# Ranking antibody variants against ribosomal protein L38e

The target is 50S ribosomal protein L38e from the TACK group: MIYFSWWSEMPTEIKDVDEFIEISRRARYCLVKRLKDIVKLKLRTRRMLYTLKVKPSRTDEILKKIHCEVREI

The starting antibody Fv, with heavy chain (HC) and light chain (LC) each numbered sequentially: VH: QVQLVQSGAEVKKPGASVKVSCKGSGYTSDKAKYHWVRQAPGQRLEWIGEILPYTGITKYNQKFKGRVTLTVDISASTAYMELSSLRSEDTAVYYCARLPSKKGIAGNYIWGQGTLVTVSS VL: DVVMTQSPLSLPVTPGEPASISCRSSQSDDDDDLRDWYNWYLQKPGQSPQLLIYGAKIRASGVPDRFSGSGSGTDFTLKISRVEAEDVGVYYCMQENDDEDTFGQGTKVEIK

Structure prediction before any mutation:
């Protein structure tokens, strides 16, 4: 059987924080990638990799509401 | 500093059950899974399962499904692994492992000191 | 079930020489680097395992730069550019996927 990964070829950007938090209920983990002026949060669900871009100042409040394991990269 | 302290060594007879505790101290978070891993003498590390305290959701290595139960007492910051129907092959050091809650780098687990469980008739 | 196969299982080395340990997964759910995670651990005698490499390639904090990881798909390699006496122990690769974590058999590295 040929394994396909097209669900993860393009990150799906989520712009609504509440939607991102709800998706986290079915995610394996949330990655935190801290860049110069932005933080990218990534949720790994079984089928999709979702990305939320947030200001550094808002990151901790959002991470408190995440429903899965949080990992720094 | 986060630290994981496990309960002491146990000697059990075949057919009994054992419950190993893993108490977190220092700063802790309910967003970090507890993993349980064992190592029989001279053998490889073997993953048993995981539990996320925040949700109570568990995953088990199918080899142990039906004999292992993972629980957590959030108010006591303590995770438990119970293994039933013990066999001599279950003789091993049992570890808990967890990411630190602050600035937890992926894969960089803090490990408990290990709990020796000896199953002998 | 996923099977992780390490080679070699025993690796006697002379200090100062390079060492290489390979790891193969019997299956990968995805070629996306973020779905399946591959880590390398060192278990020194009498100690709990310590992380060396995570995400196949990323050296953990405090790990000397003589350690490096590479690979993709189902084939992964840990390299030590110059083995030191403190590097003895058992090296494990590990795959994390959606269902379970799986360790390789271990590679015992020792000074000959």
């Amino acid at each position: 059987m040929i394994y396909f990964s097209w669900w993860s070829e393009m990150p799906t950007e989520i712009k609504d924080v509440d939607e991102f938090i709800e998706i986290s209920r079915r995610a394996r983990y949330c990655l935190v990638k801290r860049l110069k002026d932005i933080v990218k949060l990534k949720l790994r669900t079984r089928r999709m990799l979702y990305t939320l871009k947030v200001k550094p100042s808002r990151t901790d409040e959002i991470l408190k509401k995440i429903h899965c394991e949080v990992r720094e990269i | 500093q986060v630290q994981l302290v496990q309960s002491g060594a146990e000697v059990k007879k075949p057919g009994a059950s054992v419950k190993v505790s893993c108490k977190g101290s220092g700063y802790t978070s309910d967003k970090a899974k507890y993993h349980w891993v064992r190592q029989a003498p001279g053998q490889r590390l073997e993953w048993i399962g995981e539990i996320l305290p925040y949700t109570g959701i568990t995953k088990y290595n199918q080899k142990f499904k039906g004999r292992v139960t993972l629980t957590v007492d959030i108010s006591a910051s303590t995770a438990y692994m119970e293994l039933s129907s013990l066999r001599s092959e279950d003789t091993a050091v049992y570890y808990c492992a967890r990411l630190p809650s602050k600035k937890g780098i992926a894969g960089n687990y803090i490990w408990g000191q290990g709990t020796l469980v000896t199953v002998s008739s | 079930d996923v099977v992780m196969t390490q080679s070699p299982l025993s690796l006697p080395v002379t200090p100062g020489e390079p060492a290489s340990i390979s790891c193969r997964s019997s299956q990968s759910d995805d070629d996306d680097d973020l779905r399946d995670w591959y880590n390398w651990y060192l278990q020194k005698p009498g100690q709990s395992p310590q992380l060396l490499i995570y995400g196949a390639k990323i050296r953990a904090s405090g790990v000397p730069d003589r350690f490096s990881g590479s690979g993709s798909g189902t084939d992964f390699t840990l390299k030590i550019s110059r083995v030191e006496a403190e590097d003895v122990g058992v090296y494990y690769c590990m795959q994390e996927n959606d269902d379970e974590d799986t360790f390789g058999q271990g590679t015992k590295v020792e000074i000959k």

Every structure and outcome here is a computed view of the interface, and none comes from a laboratory measurement.

## The light-chain loops and their heavy-chain partners

Round 1 makes the replacement LC Ser28→Ile in CDR-L1, where the serine has no consistent contact with the target. Predicted affinity is lower, so the starting design remains the template, the best design so far and the one on which the next variant is built. The variant cannot be placed reliably on the target, and the contacts do not explain the loss.

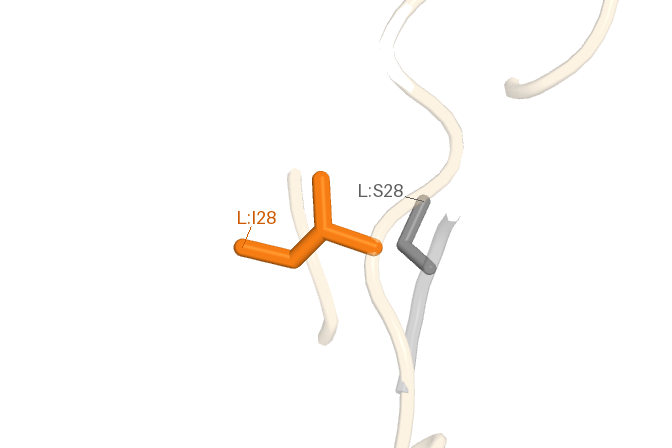
LC Ser28→Ile is overlaid on the template's pose, with the old side chain gray and the new one orange; target residues, blue in these close-ups, are too distant to appear here. Only one of the repeated predictions is pictured each time, with dashes for its possible hydrogen bonds; the description keeps to bonds found in a majority of the models.

Round 2 combines HC Tyr54→Gly, HC Ala106→Lys and LC Asn97→Asp. In CDR-H2, HC Tyr54 lies against target His67 and hydrogen-bonds to it. In CDR-H3, HC Ala106 rests on target Arg71 and pairs backbone to backbone with target Glu72. In CDR-L3, the backbone of LC Asn97 hydrogen-bonds to target Arg28.

The combination is predicted to diminish binding, and the template stays. No dependable pose emerges. Glycine removes the ring that meets target His67, and lysine may be repelled by target Arg71, but the effects of the three replacements cannot be separated.

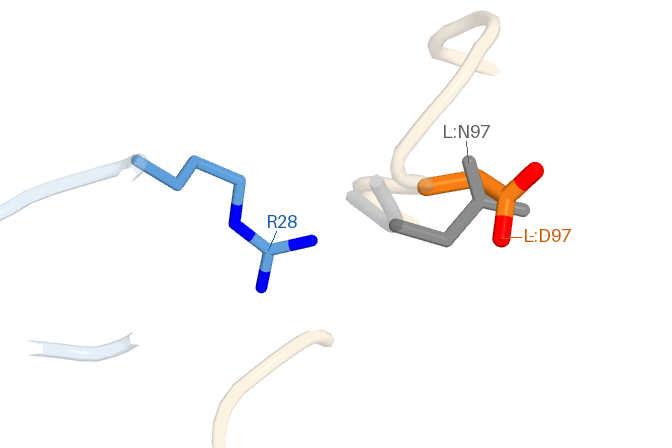
LC Asn97→Asp is overlaid on the template's pose beside target Arg28.

Round 3 tries LC Leu34→Asp, LC Glu96→Ser and LC Asn97→Thr. In CDR-L1, LC Leu34 nestles against target Leu31 and Leu49, and its backbone hydrogen-bonds to target Tyr29. In CDR-L3, LC Glu96 forms salt bridges with target Arg28 and Arg71, next to the backbone bond from LC Asn97 to target Arg28.

Predicted affinity is far lower, and the variant is dropped. Its pose is uncertain, but the old contacts suggest two costs. Aspartate brings a charge to a hydrophobic patch, and serine cannot neutralize the arginines as glutamate does. Neither cost is tested alone.

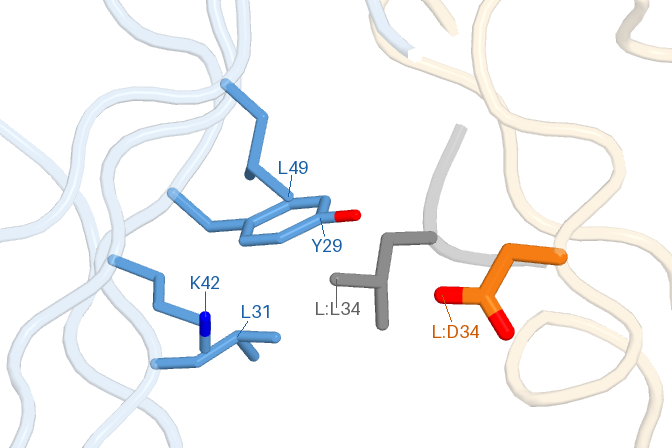
LC Leu34→Asp is overlaid on the template's pose with target Tyr29, Leu31, Lys42 and Leu49.

Round 4 groups HC Tyr54→Gln with two CDR-L1 replacements, LC Asp32→Asn and LC Arg35→Asp. HC Tyr54 again starts against target His67, while LC Asp32 has no regular partner. LC Arg35 lies along target Arg44 despite their shared charge, and makes hydrogen bonds to target Arg28 and the backbone of target Arg46.

Together they are predicted to diminish binding, and none is kept. The prediction does not settle on a pose. As in round 2, losing the ring at HC position 54 is one plausible cause among several.

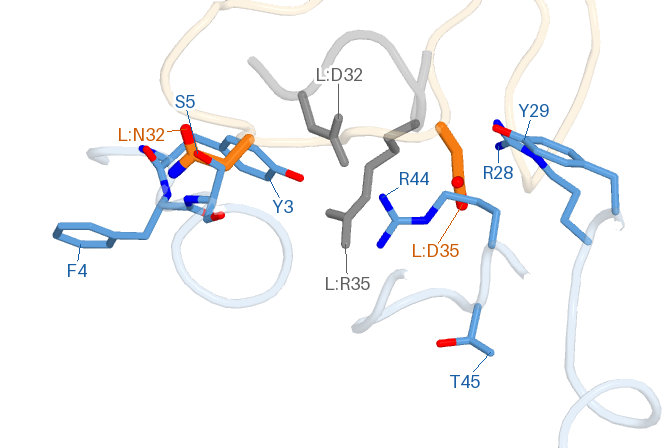
LC Arg35→Asp and LC Asp32→Asn are overlaid on the template's pose near target residues including Arg28, Tyr29, Arg44 and Thr45.

## CDR-H2, CDR-L1 and the target loops they face

Round 5 makes a single replacement in CDR-H2, HC Leu52→Phe. The leucine only grazes His67 and Cys68 in a loop of the target.

Predicted affinity is higher, and this variant becomes the template. The phenylalanine presses against target His67, Cys68 and Glu69, probably because its broad, flat ring covers surface that leucine hardly reaches. The pose also moves. HC Lys31 now meets target Lys64 and Val70, and HC Tyr54 hydrogen-bonds to the backbone of target Lys64. Some contacts are given up, including the backbone bond between HC Ala106 and target Glu72.

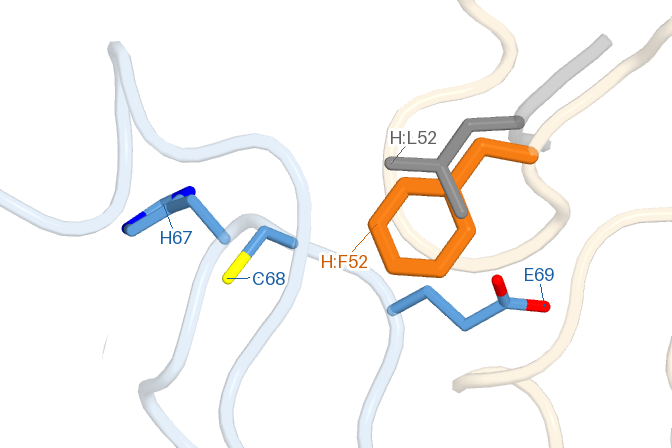
HC Leu52→Phe is shown with target His67, Cys68 and Glu69.

Round 6 tests LC Asp33→Trp in CDR-L1, where the aspartate just brushes target Arg46.

Predicted affinity is about the same, so the template keeps its aspartate. The tryptophan does lie against target Arg46 and Arg47, but the binder shifts, parting HC Lys31 from target Lys64 and HC Ile105 from target Ile73. The gain on one side may be cancelled by the losses on the other.

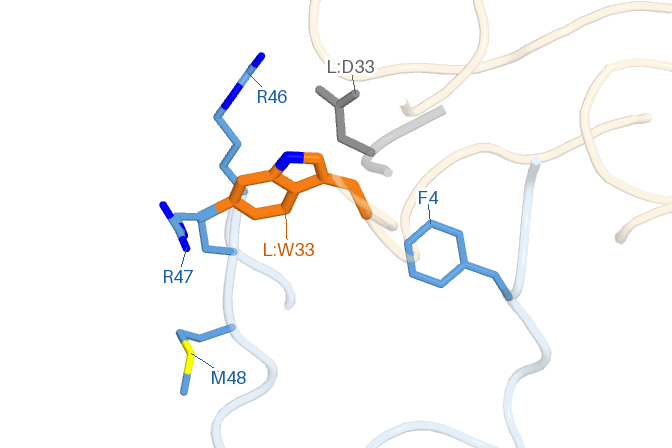
LC Asp33→Trp is shown near target Phe4, Arg46, Arg47 and Met48, with the template overlaid on the new pose.

Round 7 makes HC Phe52→Asn, putting a small polar amide in place of the ring that covers target His67, Cys68 and Glu69.

This is predicted to diminish binding, and phenylalanine stays. Asparagine makes only glancing contact with target His67. As the pose adjusts, HC Tyr54 hydrogen-bonds to that histidine again, and HC Lys31 trades target Lys64 and Val70 for target Ile66. These changes apparently cannot make up for the surface the ring covered.

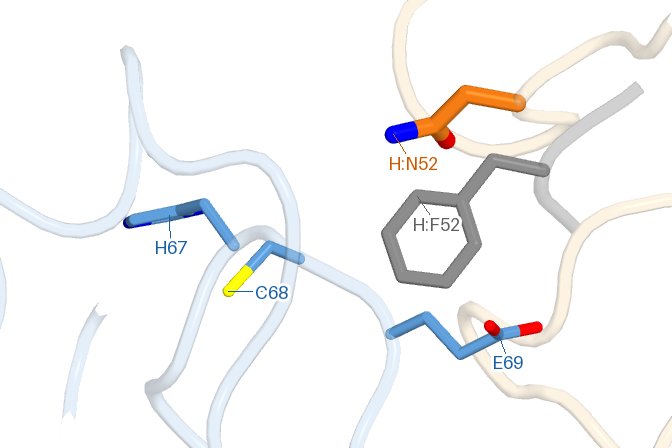
HC Phe52→Asn is shown with target His67, Cys68 and Glu69.

Round 8 exchanges the same ring, on the same target loop, for an acidic side chain: HC Phe52→Glu.

Predicted affinity is much lower, and the template is unchanged. There is no trustworthy pose to inspect. A reasonable inference is that glutamate both forfeits the ring's packing and brings a negative charge close to target Glu69.

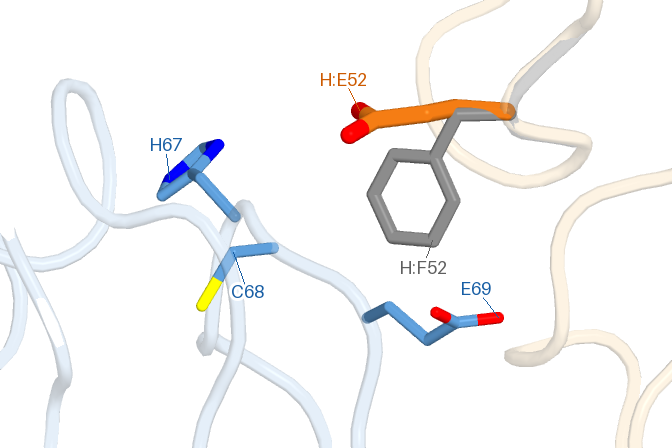
HC Phe52→Glu is overlaid on the template's pose with target His67, Cys68 and Glu69.

## The loops around target Arg28 and Arg44

Round 9 alters all three heavy-chain CDRs, with HC Lys33→Tyr, HC Tyr54→Phe and HC Gly104→Ser. In CDR-H1, HC Lys33 rests on target Glu69 and hydrogen-bonds to it through its own backbone. HC Tyr54 contacts target His67 and the backbone of target Lys64. In CDR-H3, HC Gly104 scarcely reaches target Arg71 and Glu72.

The set is predicted to boost binding, and all three replacements enter the template. HC Tyr33 keeps the contacts with target Glu69 and also reaches target Arg28, lying against it and hydrogen-bonding to its backbone. HC Phe54 stays on target His67 but has no hydroxyl for a hydrogen bond. HC Ser104 meets target Arg71 and pairs backbones with target Glu72. In the shifted pose, HC Glu50 and LC Asp101 gain salt bridges to target Arg28, although the positive HC Lys59 also comes near it. Fuller engagement of this arginine may explain the gain, but the round cannot credit any one replacement.

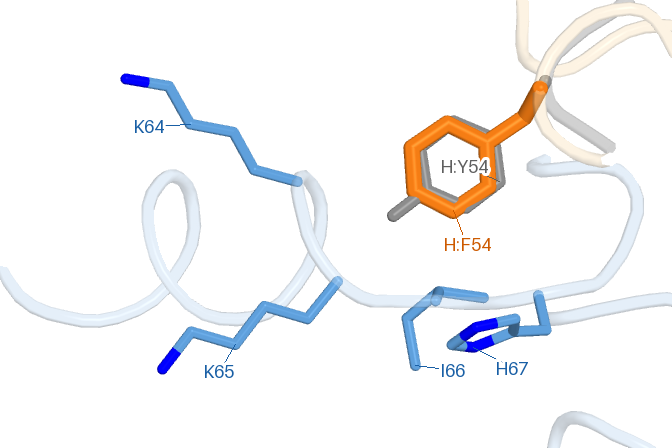
HC Tyr54→Phe is shown with target Lys64, Lys65, Ile66 and His67.

Round 10 tries LC Arg35→Tyr. In the current template, this CDR-L1 arginine has left its starting partners and only skims target Ile2.

Predicted binding is essentially unchanged, and the replacement is not carried forward. Tyrosine settles against target Arg44, while LC Trp37 loses contact with target Arg28 and Arg44. One aromatic residue seems to take over from another with no net benefit.

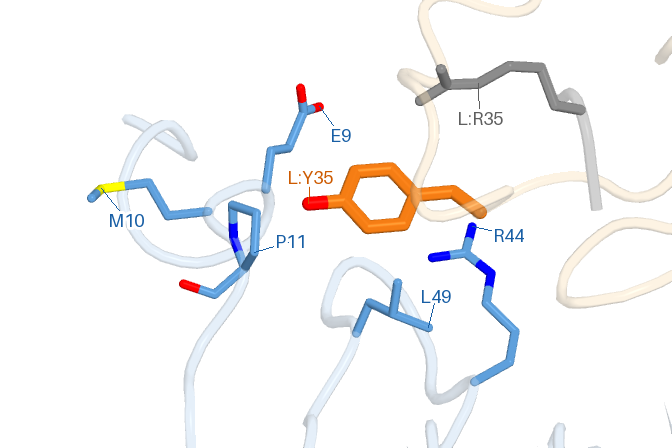
LC Arg35→Tyr is shown near target Glu9, Met10, Pro11, Arg44 and Leu49, with the template overlaid on the new pose.

Round 11 makes LC Trp37→Glu in the same loop. The tryptophan lies against target Arg28, Tyr29 and Arg44.

Predicted affinity holds roughly level, and the template retains tryptophan. Glutamate finds no lasting partner. The pose moves, adding a hydrogen bond from HC Tyr33 to target Arg28, while LC Asp101 loses its salt bridge to that arginine and HC Leu99 leaves target Glu69. The contacts do not clearly explain why so large a change is tolerated. A residue can touch the target extensively and still contribute little to predicted affinity.

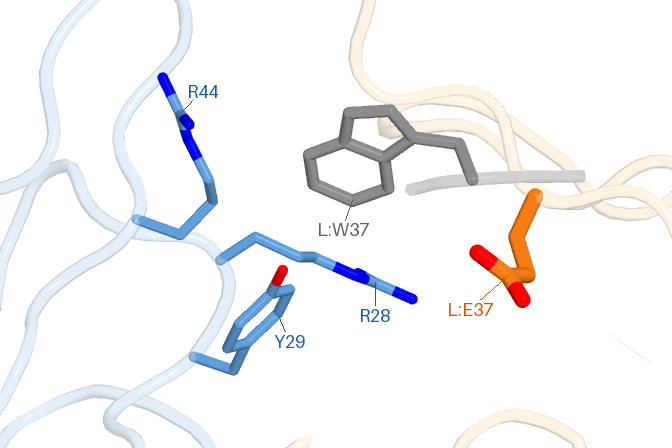
LC Trp37→Glu is shown with target Arg28, Tyr29 and Arg44.

Round 12 combines HC Tyr33→Pro, HC Ser101→Thr and LC Arg35→Tyr. HC Tyr33 spans target Arg28 and Glu69. HC Ser101, in CDR-H3, has only marginal contact with target Glu72, as LC Arg35 does with target Ile2.

The trio is predicted to diminish binding sharply, and the template stands. No reliable pose results. Since LC Arg35→Tyr alone makes little difference, suspicion falls on the heavy chain. Proline is the likelier cause, though it is not isolated: it removes the aromatic ring, constrains the loop and has no backbone NH to donate a hydrogen bond.

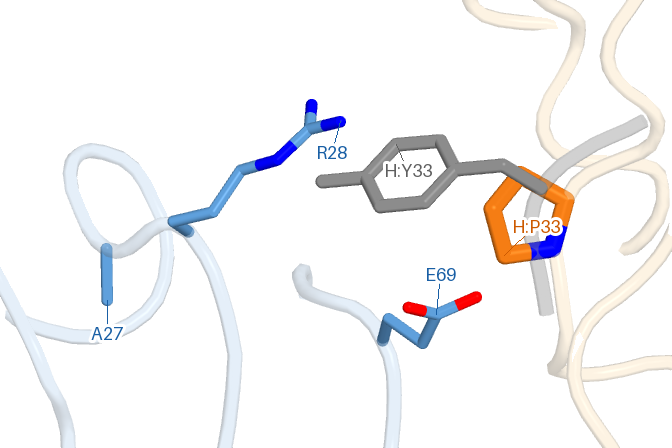
HC Tyr33→Pro is overlaid on the template's pose with target Ala27, Arg28 and Glu69.

## The heavy chain along target His67 to Glu69

Round 13 tests HC Phe52→Lys, placing a flexible, positive side chain where the ring sits on target His67, Cys68 and Glu69.

Predicted affinity is far lower, so phenylalanine remains. Lysine forms no salt bridge with target Glu69 and ends up just within reach of target Ala27. The binder moves, gaining some contacts but detaching HC Lys31 from target Leu63 and Val70. With both charges faring poorly here, and leucine and asparagine also trailing phenylalanine, the site appears to favor a broad, uncharged surface.

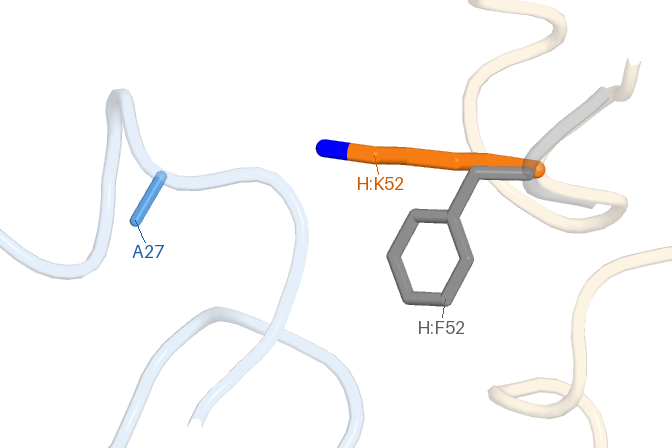
HC Phe52→Lys is shown near target Ala27, with the template overlaid on the new pose.

Round 14 makes HC Phe54→Tyr, returning a hydroxyl to the ring that rests on target His67.

This is predicted to boost binding greatly, and the variant becomes the template. Tyrosine keeps the packing and adds a hydrogen bond to the histidine. In the adjusted pose, HC Ala106 rests on target Arg71 and pairs backbones with target Glu72, and LC Trp37 meets target Ile73, while HC Lys31 lets go of target Leu63 and Val70. The hydroxyl probably helps both through its own bond and through the pose it favors. This also suggests that the gain in round 9 comes despite its HC Tyr54→Phe replacement.

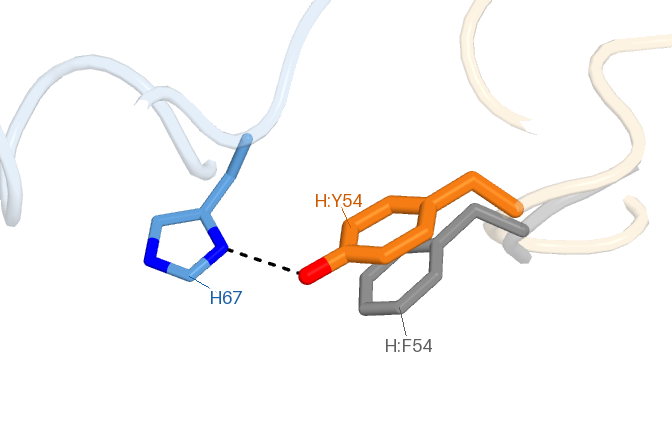
HC Phe54→Tyr is shown beside target His67, with the preceding template overlaid on the new pose.

Round 15 tries HC Tyr33→Leu alone. The tyrosine makes both packing contacts and hydrogen bonds with target Arg28 and Glu69.

Predicted affinity is much lower, and tyrosine is retained. Leucine preserves the contacts with target Glu69 but makes none with target Arg28. The pose shifts as well, and HC Tyr54 loses its hydrogen bond to target His67. Lysine at this position also lacks tyrosine's packing against target Arg28, so the value of tyrosine probably lies in a long, rigid side chain with a polar tip that can join the two parts of the target.

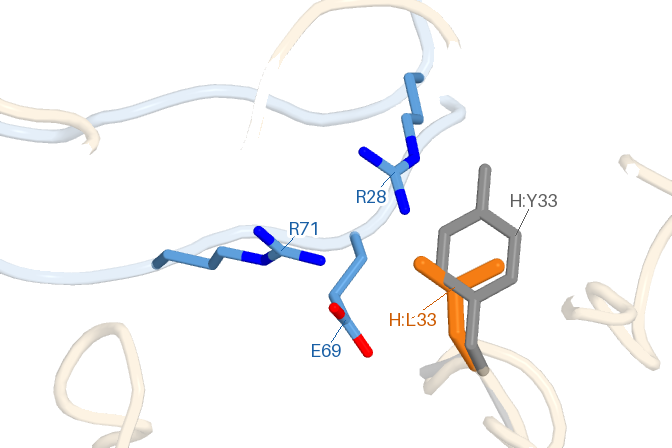
HC Tyr33→Leu is shown with target Arg28, Glu69 and Arg71.

## The whole interface

The best design overall is the variant from round 14, whose predicted affinity is far higher than that of the start. It carries HC Lys33→Tyr, HC Leu52→Phe and HC Gly104→Ser, with HC Tyr54 restored and the light chain unchanged.

Its sequence is: VH: QVQLVQSGAEVKKPGASVKVSCKGSGYTSDKAYYHWVRQAPGQRLEWIGEIFPYTGITKYNQKFKGRVTLTVDISASTAYMELSSLRSEDTAVYYCARLPSKKSIAGNYIWGQGTLVTVSS VL: DVVMTQSPLSLPVTPGEPASISCRSSQSDDDDDLRDWYNWYLQKPGQSPQLLIYGAKIRASGVPDRFSGSGSGTDFTLKISRVEAEDVGVYYCMQENDDEDTFGQGTKVEIK

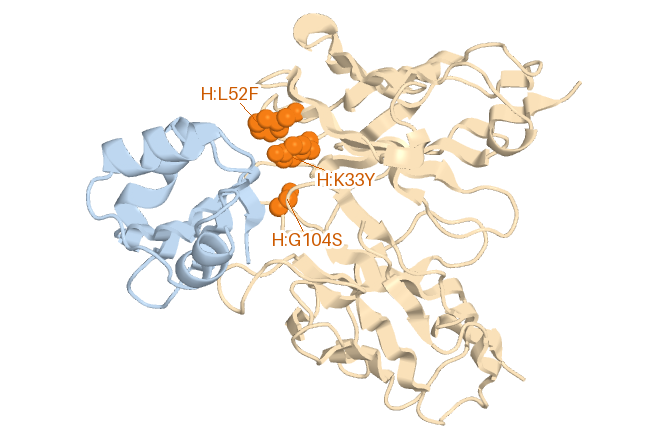
The final complex is shown with the target pale blue, the binder pale orange and the side chains that differ from the start as orange spheres.

The predictions favor a binder built around three aromatic heavy-chain residues, each supported by a single-replacement comparison. HC position 33 is best served by tyrosine, linking target Arg28 and Glu69. HC position 52 favors phenylalanine against target Cys68 and Glu69. HC position 54 favors tyrosine, whose ring and hydroxyl both engage target His67.

Around them, the favored design pairs the backbones of HC Ser104 and HC Ala106 with target Glu72. It meets the target's arginines with acidic side chains: HC Glu50 at target Arg28, LC Glu96 at target Arg28 and Arg71, and LC Asp99 at target Arg46. LC Leu34 supplies a hydrophobic contact with target Leu49. These features seem worth preserving, although no round isolates them.

The tested replacements at LC positions 33, 35 and 37 make little difference on their own, so extra aromatic bulk there offers no expected gain. CDR-L1 is still not freely changeable, since isoleucine at LC position 28 lowers predicted affinity even though the serine it replaces has no steady partner. Above all, the predictions argue against a charged or small polar residue at HC position 52, leucine and probably proline at HC position 33, and loss of the hydroxyl at HC position 54.